Mutations in an antibody Fv directed at an IBR domain-containing protein

The target is an IBR domain-containing protein from Dikarya, or possibly one domain of it: MSAASVEVNDGVFCAEHLREVCDDCNADFREENDSFYGFDTAERDPIICPPTSLNGDGAYECKKHHNWTCIQCFSWKKQIVKARRAAKETGT

The starting Fv, with its heavy chain (HC) and light chain (LC) each numbered sequentially, is: VH: QVQLQQSGAEVKKPGESLKISCEASGYDFDDYQIGWVRQMPGKGLEWMGIIDAYADYIRYSPPFQGQVTITADRSITTAYLEWSSLKASDTAMYYCARLFFYRGNFVFDPWGQGTLVTVSS VL: DIQMTQSPDSLAVSLGERATINCESSQTLFSELRQSNLLAWYQQKPGQPPKLLISWASTRASGVPDRFSGSGSGTSFTLTISSLQAEDVAVYYCQQTLKIPFTFGQGTRLEIK

The two are predicted to dock like this:
């Protein structure tokens, strides 16, 4: 069963709350987001979607820079790698 | 232009060690993974494993786990495939290839030119 | 692991005729989240490295002639060359990229009859 999801610059989040793992939506998109960058699944903390707004073309822009491809606000691979490293360290 | 340049052909004896290289250029090495593929003489392609050098993420296909070591050096944008003790059955062509992402689609593009490894007594 | 089986192992086709190569996976390659099949086709000409032909089962890579087409879904996929040219002599491989290990089919050798 797929919870409703949206893409914010290729990151996948619940549609209602923009969370990668959302208890309210019973959703967990960590596998999808890891696999987008060629990683297998990890028990990592969720990545964080910054404040966004939906533009006239249906793309999510960061609120800080009004940019739907913002490298600074939408650095999902960086967040994923950091969270995966953190999970690995606590598991040792 | 995106390129993968592999090290030259090798002729080795059983029991010797070997490390072959795959130097990437024309793209941000930290953005994509490098995979290694074996092709034994007259045979098909076998996926050996993959490395994400930025993430220190390495995965092997089961037949190759413990048989080879995949590493990388981000400072010179180079991936490596290494054997501690070669066997005659390691005689093959070895390719590296970049795992290219496009909206969740994974494909190997481009490929290196290949490194022929011959192991014989 | 996902097993990939191609058929036939080899075929010979006359110039200008249609060539058909099949690939079957042991599991569905359809990703529900991406609404697409994670299946690629590669061409390997004699003495050369493999070259990407098709991604997502049916999308031609840049520079690939339109005589090459891919089709299929789920577990059954087909590569078709609509009018065989001399330069199409090669071994063709399917590969799944849904799950590590990213397994290849055993290859199909295409020759001119």
């Amino acid at each position: 069963m797929s919870a409703a999801s949206v893409e914010v610059n290729d990151g996948v989040f619940c549609a209602e709350h923009l969370r990668e793992v959302c208890d309210d939506c019973n959703a967990d998109f960590r596998e999808e987001n890891d696999s987008f960058y060629g990683f297998d699944t990890a028990e990592r903390d969720p990545i964080i979607c910054p404040p966004t707004s939906l533009n006239g073309d249906g793309a999510y822009e960061c609120k800080k820079h009004h940019n739907w491809t913002c490298i600074q606000c939408f650095s999902w691979k960086k967040q994923i790698v950091k969270a995966r490293r953190a999970a690995k360290e606590t598991g040792t | 232009q995106v390129q993968l340049q592999q090290s030259g052909a090798e002729v080795k004896k059983p029991g010797e060690s070997l490390k072959i290289s795959c130097e990437a250029s024309g793209y941000d090495f930290d953005d994509y993974q490098i995979g290694w593929v074996r092709q034994m003489p007259g045979k098909g392609l076998e996926w050996m494993g993959i490395i994400d050098a930025y993430a220190d993420y390495i995965r092997y296909s089961p037949p190759f786990q413990g048989q080879v070591t995949i590493t990388a050096d981000r400072s010179i944008t180079t991936a490596y495939l290494e054997w501690s003790s070669l066997k005659a059955s390691d005689t093959a062509m070895y390719y590296c290839a970049r795992l290219f992402f496009y909206r969740g689609n994974f494909v190997f593009d481009p490929w290196g030119q290949g490194t022929l490894v011959t192991v014989s007594s | 692991d996902i097993q990939m089986t191609q058929s036939p192992d080899s075929l010979a086709v006359s110039l200008g005729e249609r060539a058909t190569i099949n690939c079957e996976s042991s599991q569905t390659l359809f990703s529900e989240l991406r609404q697409s099949n994670l299946l690629a086709w590669y061409q390997q000409k004699p003495g050369q490295p493999p070259k990407l032909l098709i991604s997502w089962a049916s999308t031609r890579a840049s520079g690939v002639p339109d005589r090459f087409s891919g089709s299929g879904s789920g577990t059954s996929f087909t590569l078709t060359i609509s009018s065989l040219q001399a330069e199409d002599v090669a071994v063709y491989y399917c590969q799944q990229t849904l799950k590590i290990p990213f397994t290849f089919g055993q290859g199909t050798r295409l020759e001119i009859k």

All structures and binding effects here come from computation, not measurement.

1. The variant with lysine in place of LC Ser31 has higher predicted target affinity than the starting design. The serine, in CDR-L1, makes no lasting contact with the target. The lysine lies against target Glu32, forms a salt bridge with it and hydrogen-bonds to target Ser35, while LC Arg34 gains a hydrogen bond to the backbone of target Asp10. A long, positive side chain appears to reach a carboxylate that serine cannot. The mutation is kept, and this variant becomes the running best.

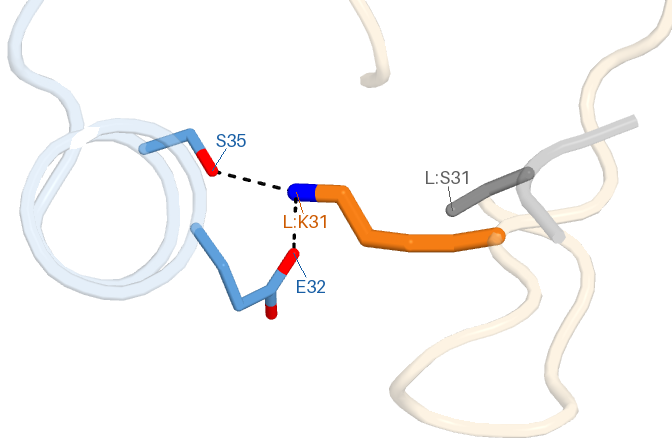
Lysine (orange) in place of LC Ser31 (gray) is shown with target Glu32 and Ser35 (blue). Here and below, any dashes link polar atoms that lie close in one sampled model; the text follows the consensus of the predictions, so the two can differ.

2. Tryptophan in place of HC Tyr57, with leucine in place of HC Tyr102, is computed to give tighter binding. In CDR-H2, the tyrosine rests on target Phe39 and Asp40 and hydrogen-bonds to the latter's backbone, whereas the tryptophan covers target Gly38 and Phe39. In CDR-H3, the leucine meets target Thr69, where the tyrosine had no steady partner. HC Asp28 and Asp31 gain salt bridges to target Lys78, and HC Asp52 settles against target Lys77, although HC Gln33 lets go of target Gly38 and HC Asp31 loses its hydrogen bond to target Lys77. New packing and charge pairing may both help, but neither mutation can be credited alone. Both are carried forward.

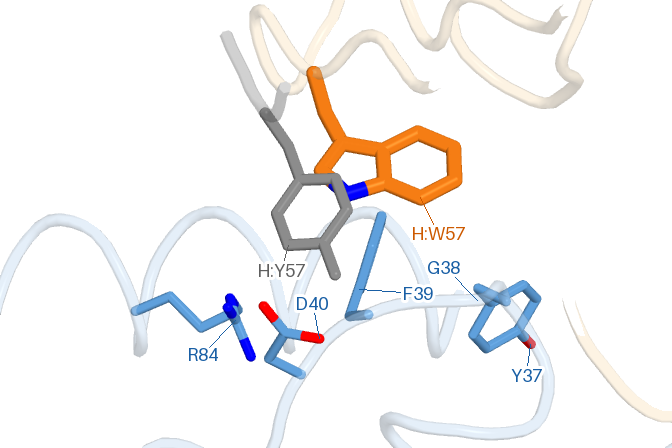
Tryptophan in place of HC Tyr57 is shown with target Tyr37, Gly38, Phe39, Asp40 and Arg84.

3. With histidine in place of HC Tyr32 and asparagine in place of HC Asp52, predicted binding is severely impaired. In the running best, the tyrosine touches target Ile71 and the aspartate forms a salt bridge with target Lys77. The variant cannot be placed reliably on the target, so its contacts are unknown. Removing the charge that faces the lysine is a plausible cause, though the histidine may contribute. Neither mutation is kept.

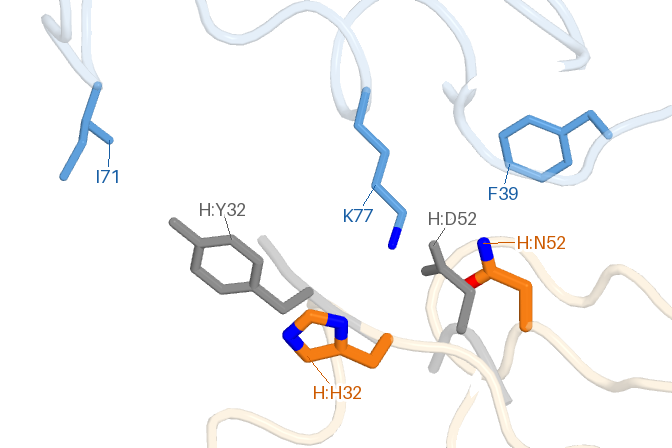
Asparagine in place of HC Asp52 and histidine in place of HC Tyr32 appear with target Phe39, Ile71 and Lys77.

4. The modelled effect of tyrosine in place of HC Gln33 on binding is strongly negative. The glutamine, in CDR-H1, hydrogen-bonds to the backbone of target Tyr37, and no dependable pose emerges for the variant. A rigid, bulky ring probably cannot fit where the slender amide reaches the target's main chain. Glutamine stays.

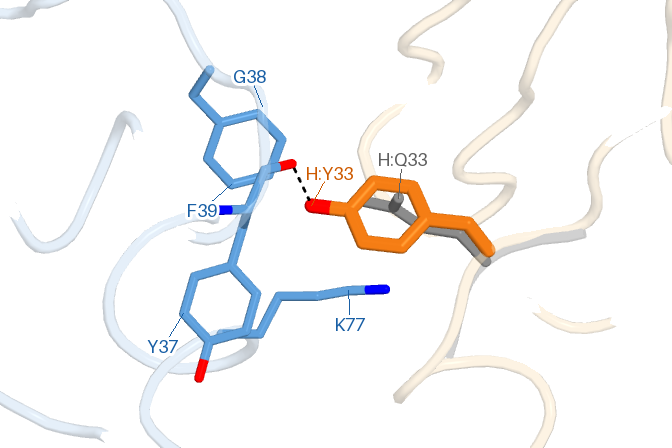
Tyrosine in place of HC Gln33 is drawn with target Tyr37, Gly38, Phe39 and Lys77.

5. The variant with phenylalanine in place of HC Tyr54 and tyrosine in place of LC Lys31 has far lower predicted affinity than the running best. HC Tyr54 lies on target Lys78 and Val81, and its backbone hydrogen-bonds to target Arg85. Phenylalanine could in principle do the same, whereas tyrosine cannot reproduce the lysine's salt bridge to target Glu32. That casts suspicion on the LC mutation, but the pose is uncertain and the effects cannot be separated. Both are dropped.

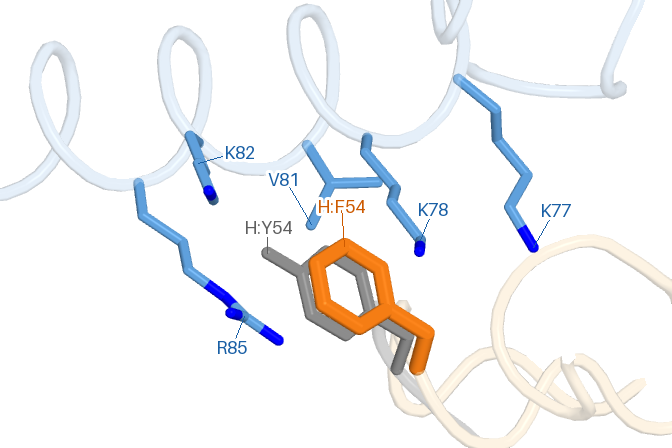
Phenylalanine in place of HC Tyr54 is shown with target Lys77, Lys78, Val81, Lys82 and Arg85.

6. Glutamate in place of HC Asp31, with tryptophan in place of HC Tyr54, is computed to give much weaker binding. The aspartate touches target Ile71 and pairs with target Lys78; the glutamate offers only a hydrogen bond from its backbone to target Lys77. The tryptophan retains the tyrosine's contacts and also reaches that lysine. Despite some gains nearby, the salt bridges from HC Asp28 to target Lys78 and from HC Asp56 to target Arg85 disappear. The larger side chains may disturb charge pairing along this basic helix. The running best stands.

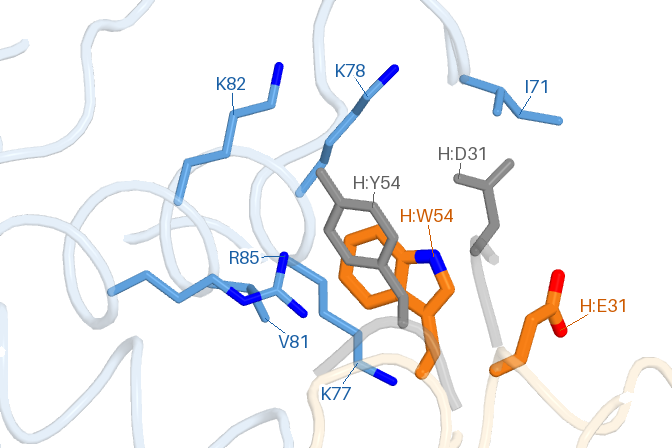
Tryptophan in place of HC Tyr54 and glutamate in place of HC Asp31 appear with target Ile71, Lys77, Lys78, Val81 and Arg85.

7. With leucine in place of HC Tyr32 and tryptophan in place of HC Phe101, predicted binding is greatly impaired. The leucine loses the tyrosine's contact with target Ile71, while the tryptophan meets target Phe36, Tyr37 and Lys77, just as phenylalanine does. HC Asp28 and Asp31 no longer pair with target Lys78, and HC Arg59 comes near the like charge of target Arg84. Either mutation could underlie this apparently poorer charge matching, and neither is retained.

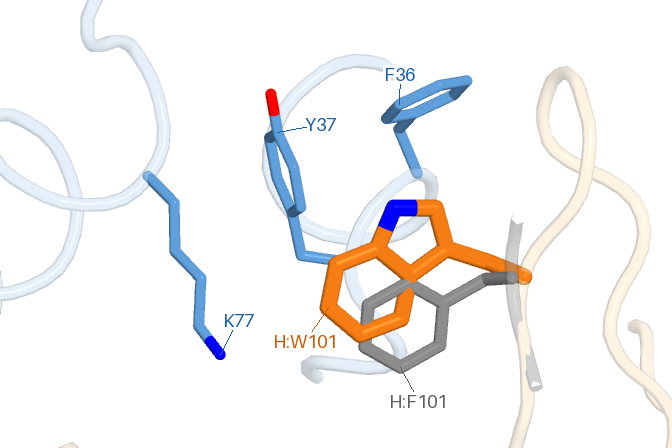
Tryptophan in place of HC Phe101 is shown with target Phe36, Tyr37 and Lys77, the old binder laid onto the new pose.

8. The computed effect on binding of leucine in place of HC Trp57 and phenylalanine in place of LC Leu33 is negative. The new leucine holds target Phe39 but gives up Gly38. The phenylalanine adds target Val12 to the existing contacts with target Phe29 and Glu32. Elsewhere, HC Ala55 parts from target Val81, and HC Arg103 from target Asn9. Reduced HC packing may outweigh the added LC contact, and the pair is set aside.

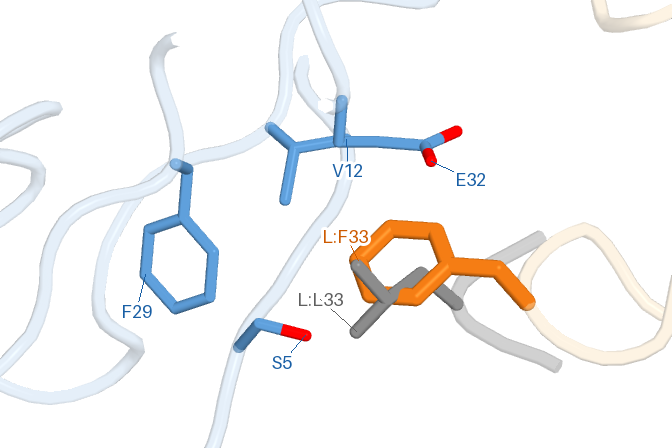
Phenylalanine in place of LC Leu33 is drawn with target Ser5, Val12, Phe29 and Glu32.

9. The variant with histidine in place of HC Phe106 has higher predicted affinity than the running best. Either ring at this CDR-H3 position rests against target Phe36, but histidine also hydrogen-bonds to that residue's backbone. The imidazole seems to preserve the packing while satisfying a polar group that a phenyl ring cannot. The mutation joins the running best.

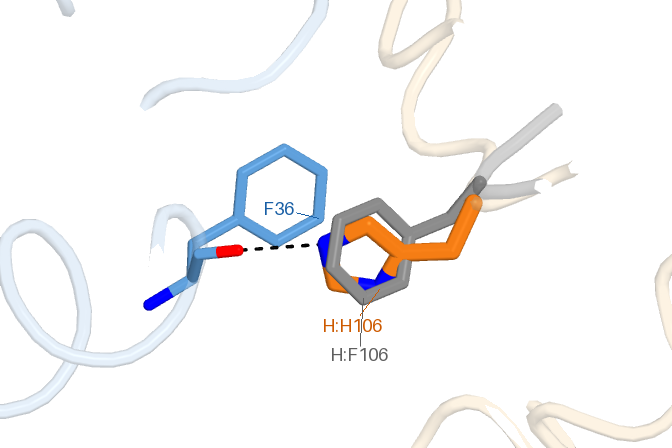
Histidine in place of HC Phe106 is shown with target Phe36.

10. Glutamine in place of HC Arg59 is computed to give weaker binding. The arginine, in CDR-H2, forms a salt bridge with target Asp40, while the shorter, neutral glutamine finds no stable partner. The backbone of HC Arg103 also loses its hydrogen bond to target Asn9. This acidic spot in the target loop appears to favor a positive charge, and arginine remains.

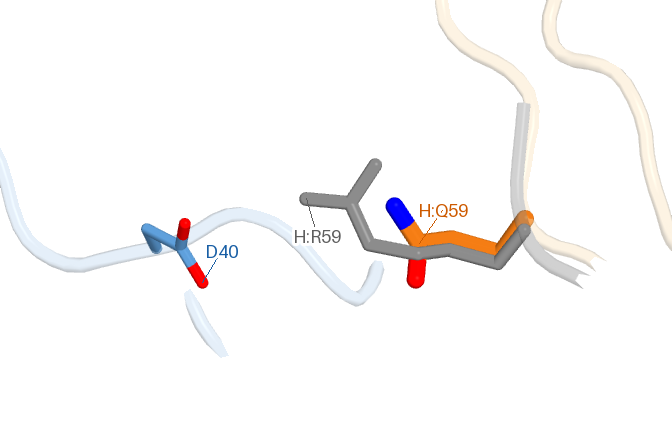
Glutamine in place of HC Arg59 appears with target Asp40.

11. With leucine in place of HC Ala55 and tyrosine in place of LC Lys31, modelled binding is severely impaired. The alanine sits against target Phe39 and Val81, and the lysine pairs with target Glu32; the variant yields no trustworthy pose. Leucine may crowd a small space. The same LC mutation also accompanies the large drop in trial 5, which suggests, without proving, that the lysine matters. Both mutations are discarded.

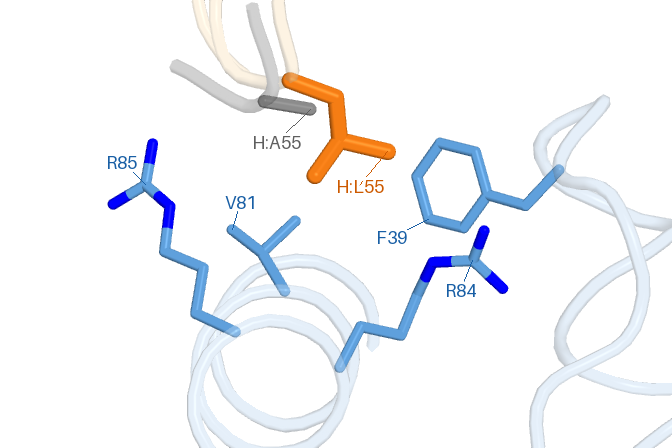
Leucine in place of HC Ala55 is drawn with target Phe39, Val81, Arg84 and Arg85.

12. The predicted effect of phenylalanine in place of LC Arg34 on binding is strongly negative. The arginine forms salt bridges with target Glu7 and Glu32, hydrogen-bonds to the backbone of target Asp10 and leans on target Phe36. Phenylalanine preserves only the last of these. The pose shifts, and HC Asp28 and Asp31 lose their salt bridges to target Lys78, so the arginine probably helps to orient the whole Fv. It is retained.

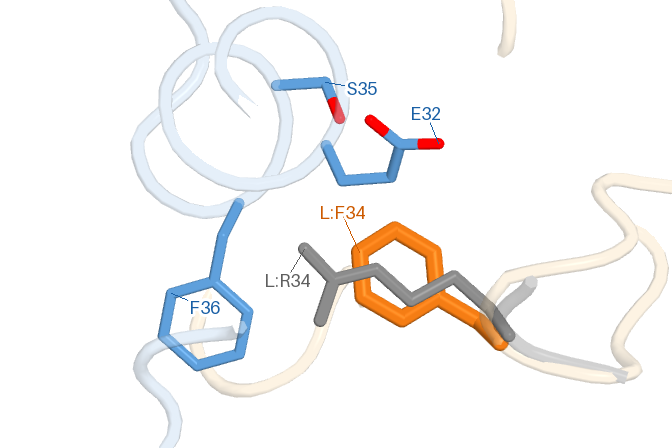
Phenylalanine in place of LC Arg34 is shown with target Glu32, Ser35 and Phe36, the old binder laid onto the new pose.

13. The variant with glutamine in place of HC Asp56 has lower predicted affinity than the running best. The aspartate, in CDR-H2, makes a salt bridge with target Arg85, which the glutamine only grazes. Loss of the charge pair is the simplest explanation, and aspartate stays.

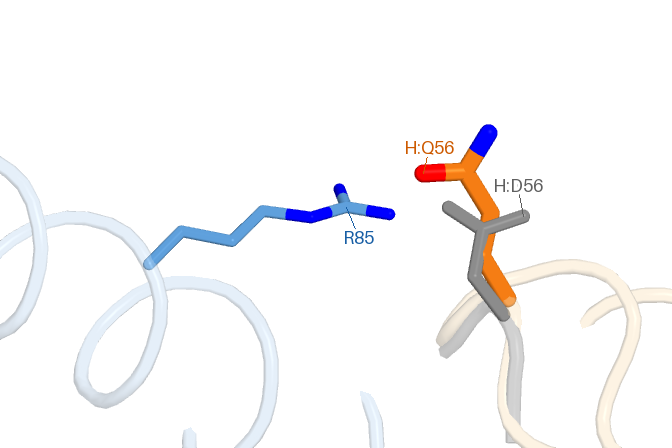
Glutamine in place of HC Asp56 appears with target Arg85.

14. Leucine in place of HC Phe101 is computed to give much weaker binding. Leucine still touches target Phe36 and Tyr37 but falls short of Lys77, and nearby HC Arg103 loses contact with target Asn9 and Thr69. A flat phenyl ring seems to fill this aromatic patch better than a smaller, branched chain, and it may also support CDR-H3. The mutation is not kept.

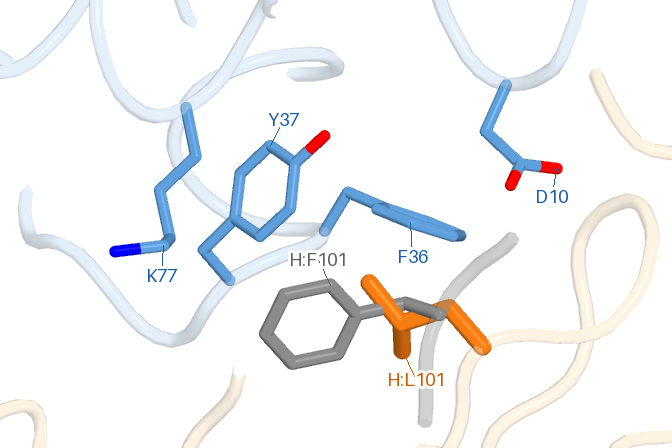
Leucine in place of HC Phe101 is drawn with target Asp10, Phe36, Tyr37 and Lys77.

15. With proline in place of HC Asp52, predicted binding is greatly impaired. The aspartate lies against target Lys77 and pairs with its charge, while the variant has no reliable placement. Proline may distort CDR-H2, but it also lacks the carboxylate, as does the asparagine of trial 3. Both results fit a need for negative charge here, and aspartate remains.

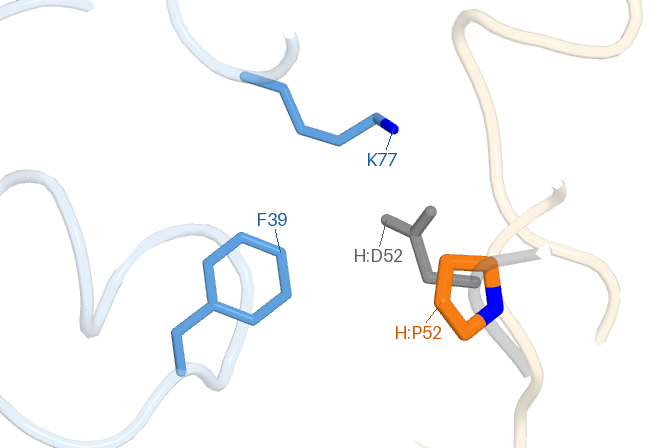
Proline in place of HC Asp52 is shown with target Phe39 and Lys77, the variant laid onto the earlier design's pose.

16. The modelled effect of asparagine in place of HC Asp30 on binding is negative. Both residues hydrogen-bond through their backbone to target Lys77. HC Asp31 loses touch with target Ile71, while LC Lys31 gains a hydrogen bond to target Ser35. These contacts do not clearly explain the result, though less negative charge near the basic helix may matter. The running best is unchanged.

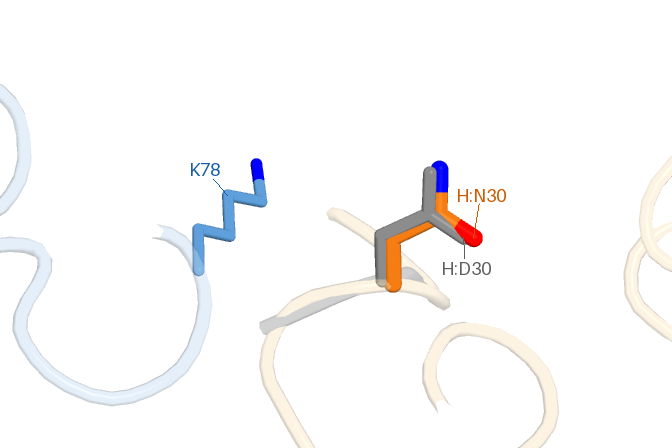
Asparagine in place of HC Asp30 appears with target Lys78.

17. The variant with alanine in place of HC Gly104 has lower predicted affinity than the running best. The backbone at this CDR-H3 position hydrogen-bonds to target Asp10 in both designs, so the contacts offer no explanation. The loop may need a conformation that glycine adopts more easily. Glycine is kept.

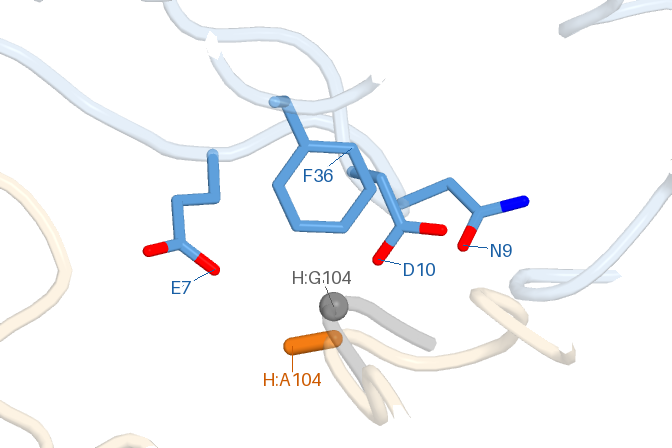
Alanine in place of HC Gly104 is drawn with target Glu7, Asn9, Asp10 and Phe36.

18. Tryptophan in place of HC Tyr54, with phenylalanine in place of HC Leu102, is computed to give much weaker binding. The tryptophan again adds target Lys77 to the tyrosine's contacts, but the phenylalanine loses the leucine's hold on target Thr69. HC Arg103 parts from target Asp10 and Trp68, and HC Asp31 from target Ile71. Like the original tyrosine, phenylalanine may be poorly shaped for HC position 102, yet the tryptophan, shared with trial 6, is also suspect. Neither is adopted.

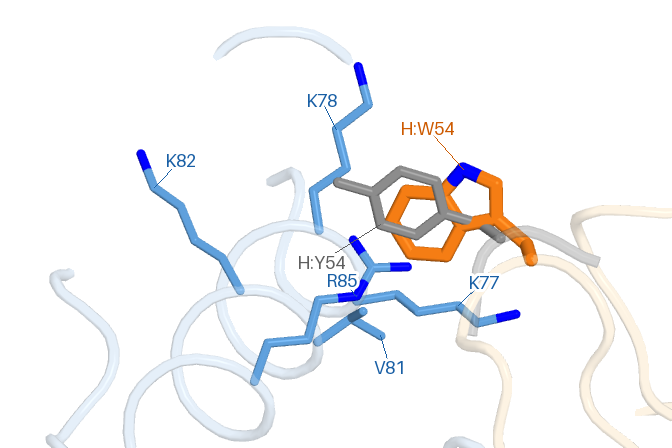
Tryptophan in place of HC Tyr54 is shown with target Lys77, Lys78, Val81, Lys82 and Arg85.

The best design overall is that of trial 9, with lysine in place of LC Ser31, tryptophan in place of HC Tyr57, leucine in place of HC Tyr102 and histidine in place of HC Phe106. It is predicted to bind far better than the starting design, and its interface is modelled with confidence.

Its sequence is: VH: QVQLQQSGAEVKKPGESLKISCEASGYDFDDYQIGWVRQMPGKGLEWMGIIDAYADWIRYSPPFQGQVTITADRSITTAYLEWSSLKASDTAMYYCARLFFLRGNHVFDPWGQGTLVTVSS VL: DIQMTQSPDSLAVSLGERATINCESSQTLFKELRQSNLLAWYQQKPGQPPKLLISWASTRASGVPDRFSGSGSGTSFTLTISSLQAEDVAVYYCQQTLKIPFTFGQGTRLEIK

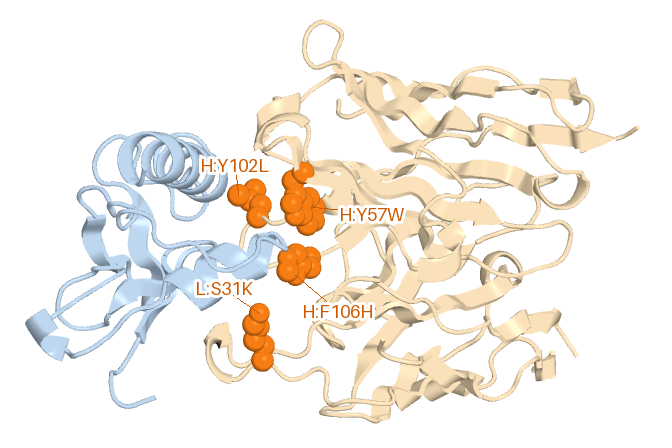
The whole final complex is shown with the target pale blue, the binder pale orange and the side chains that differ from the start as orange spheres.

The predictions favor a binder that matches the target's charges region by region. The basic helix calls for acidic side chains: HC Asp52 at target Lys77, HC Asp28 and Asp31 at target Lys78, and HC Asp56 at target Arg85, with HC Asp30 nearby. The acidic sites call for long, positive ones: LC Lys31 at target Glu32, LC Arg34 at target Glu7 and Glu32, and HC Arg59 at target Asp40.

Along target Phe36 to Phe39, the predictions favor rings for packing and polar groups that reach the main chain. HC Phe101 and Trp57 supply the former, HC Gln33 the latter, and HC His106 both. HC Tyr54 and the small HC Ala55 cover target Val81, and HC Leu102 meets target Thr69, although the evidence for these side chains and for HC Trp57 comes only from paired mutations. The backbone of HC Arg103 and Gly104 holds the target loop at Asn9 and Asp10.

The changes to avoid, by these predictions, are neutralizing the charged positions, putting a bulky ring at HC Gln33, enlarging HC Gly104 and trading the ring of HC Phe101 for leucine. Tryptophan at HC position 54 or 101 also warrants caution, since every paired variant carrying it is expected to bind far more weakly.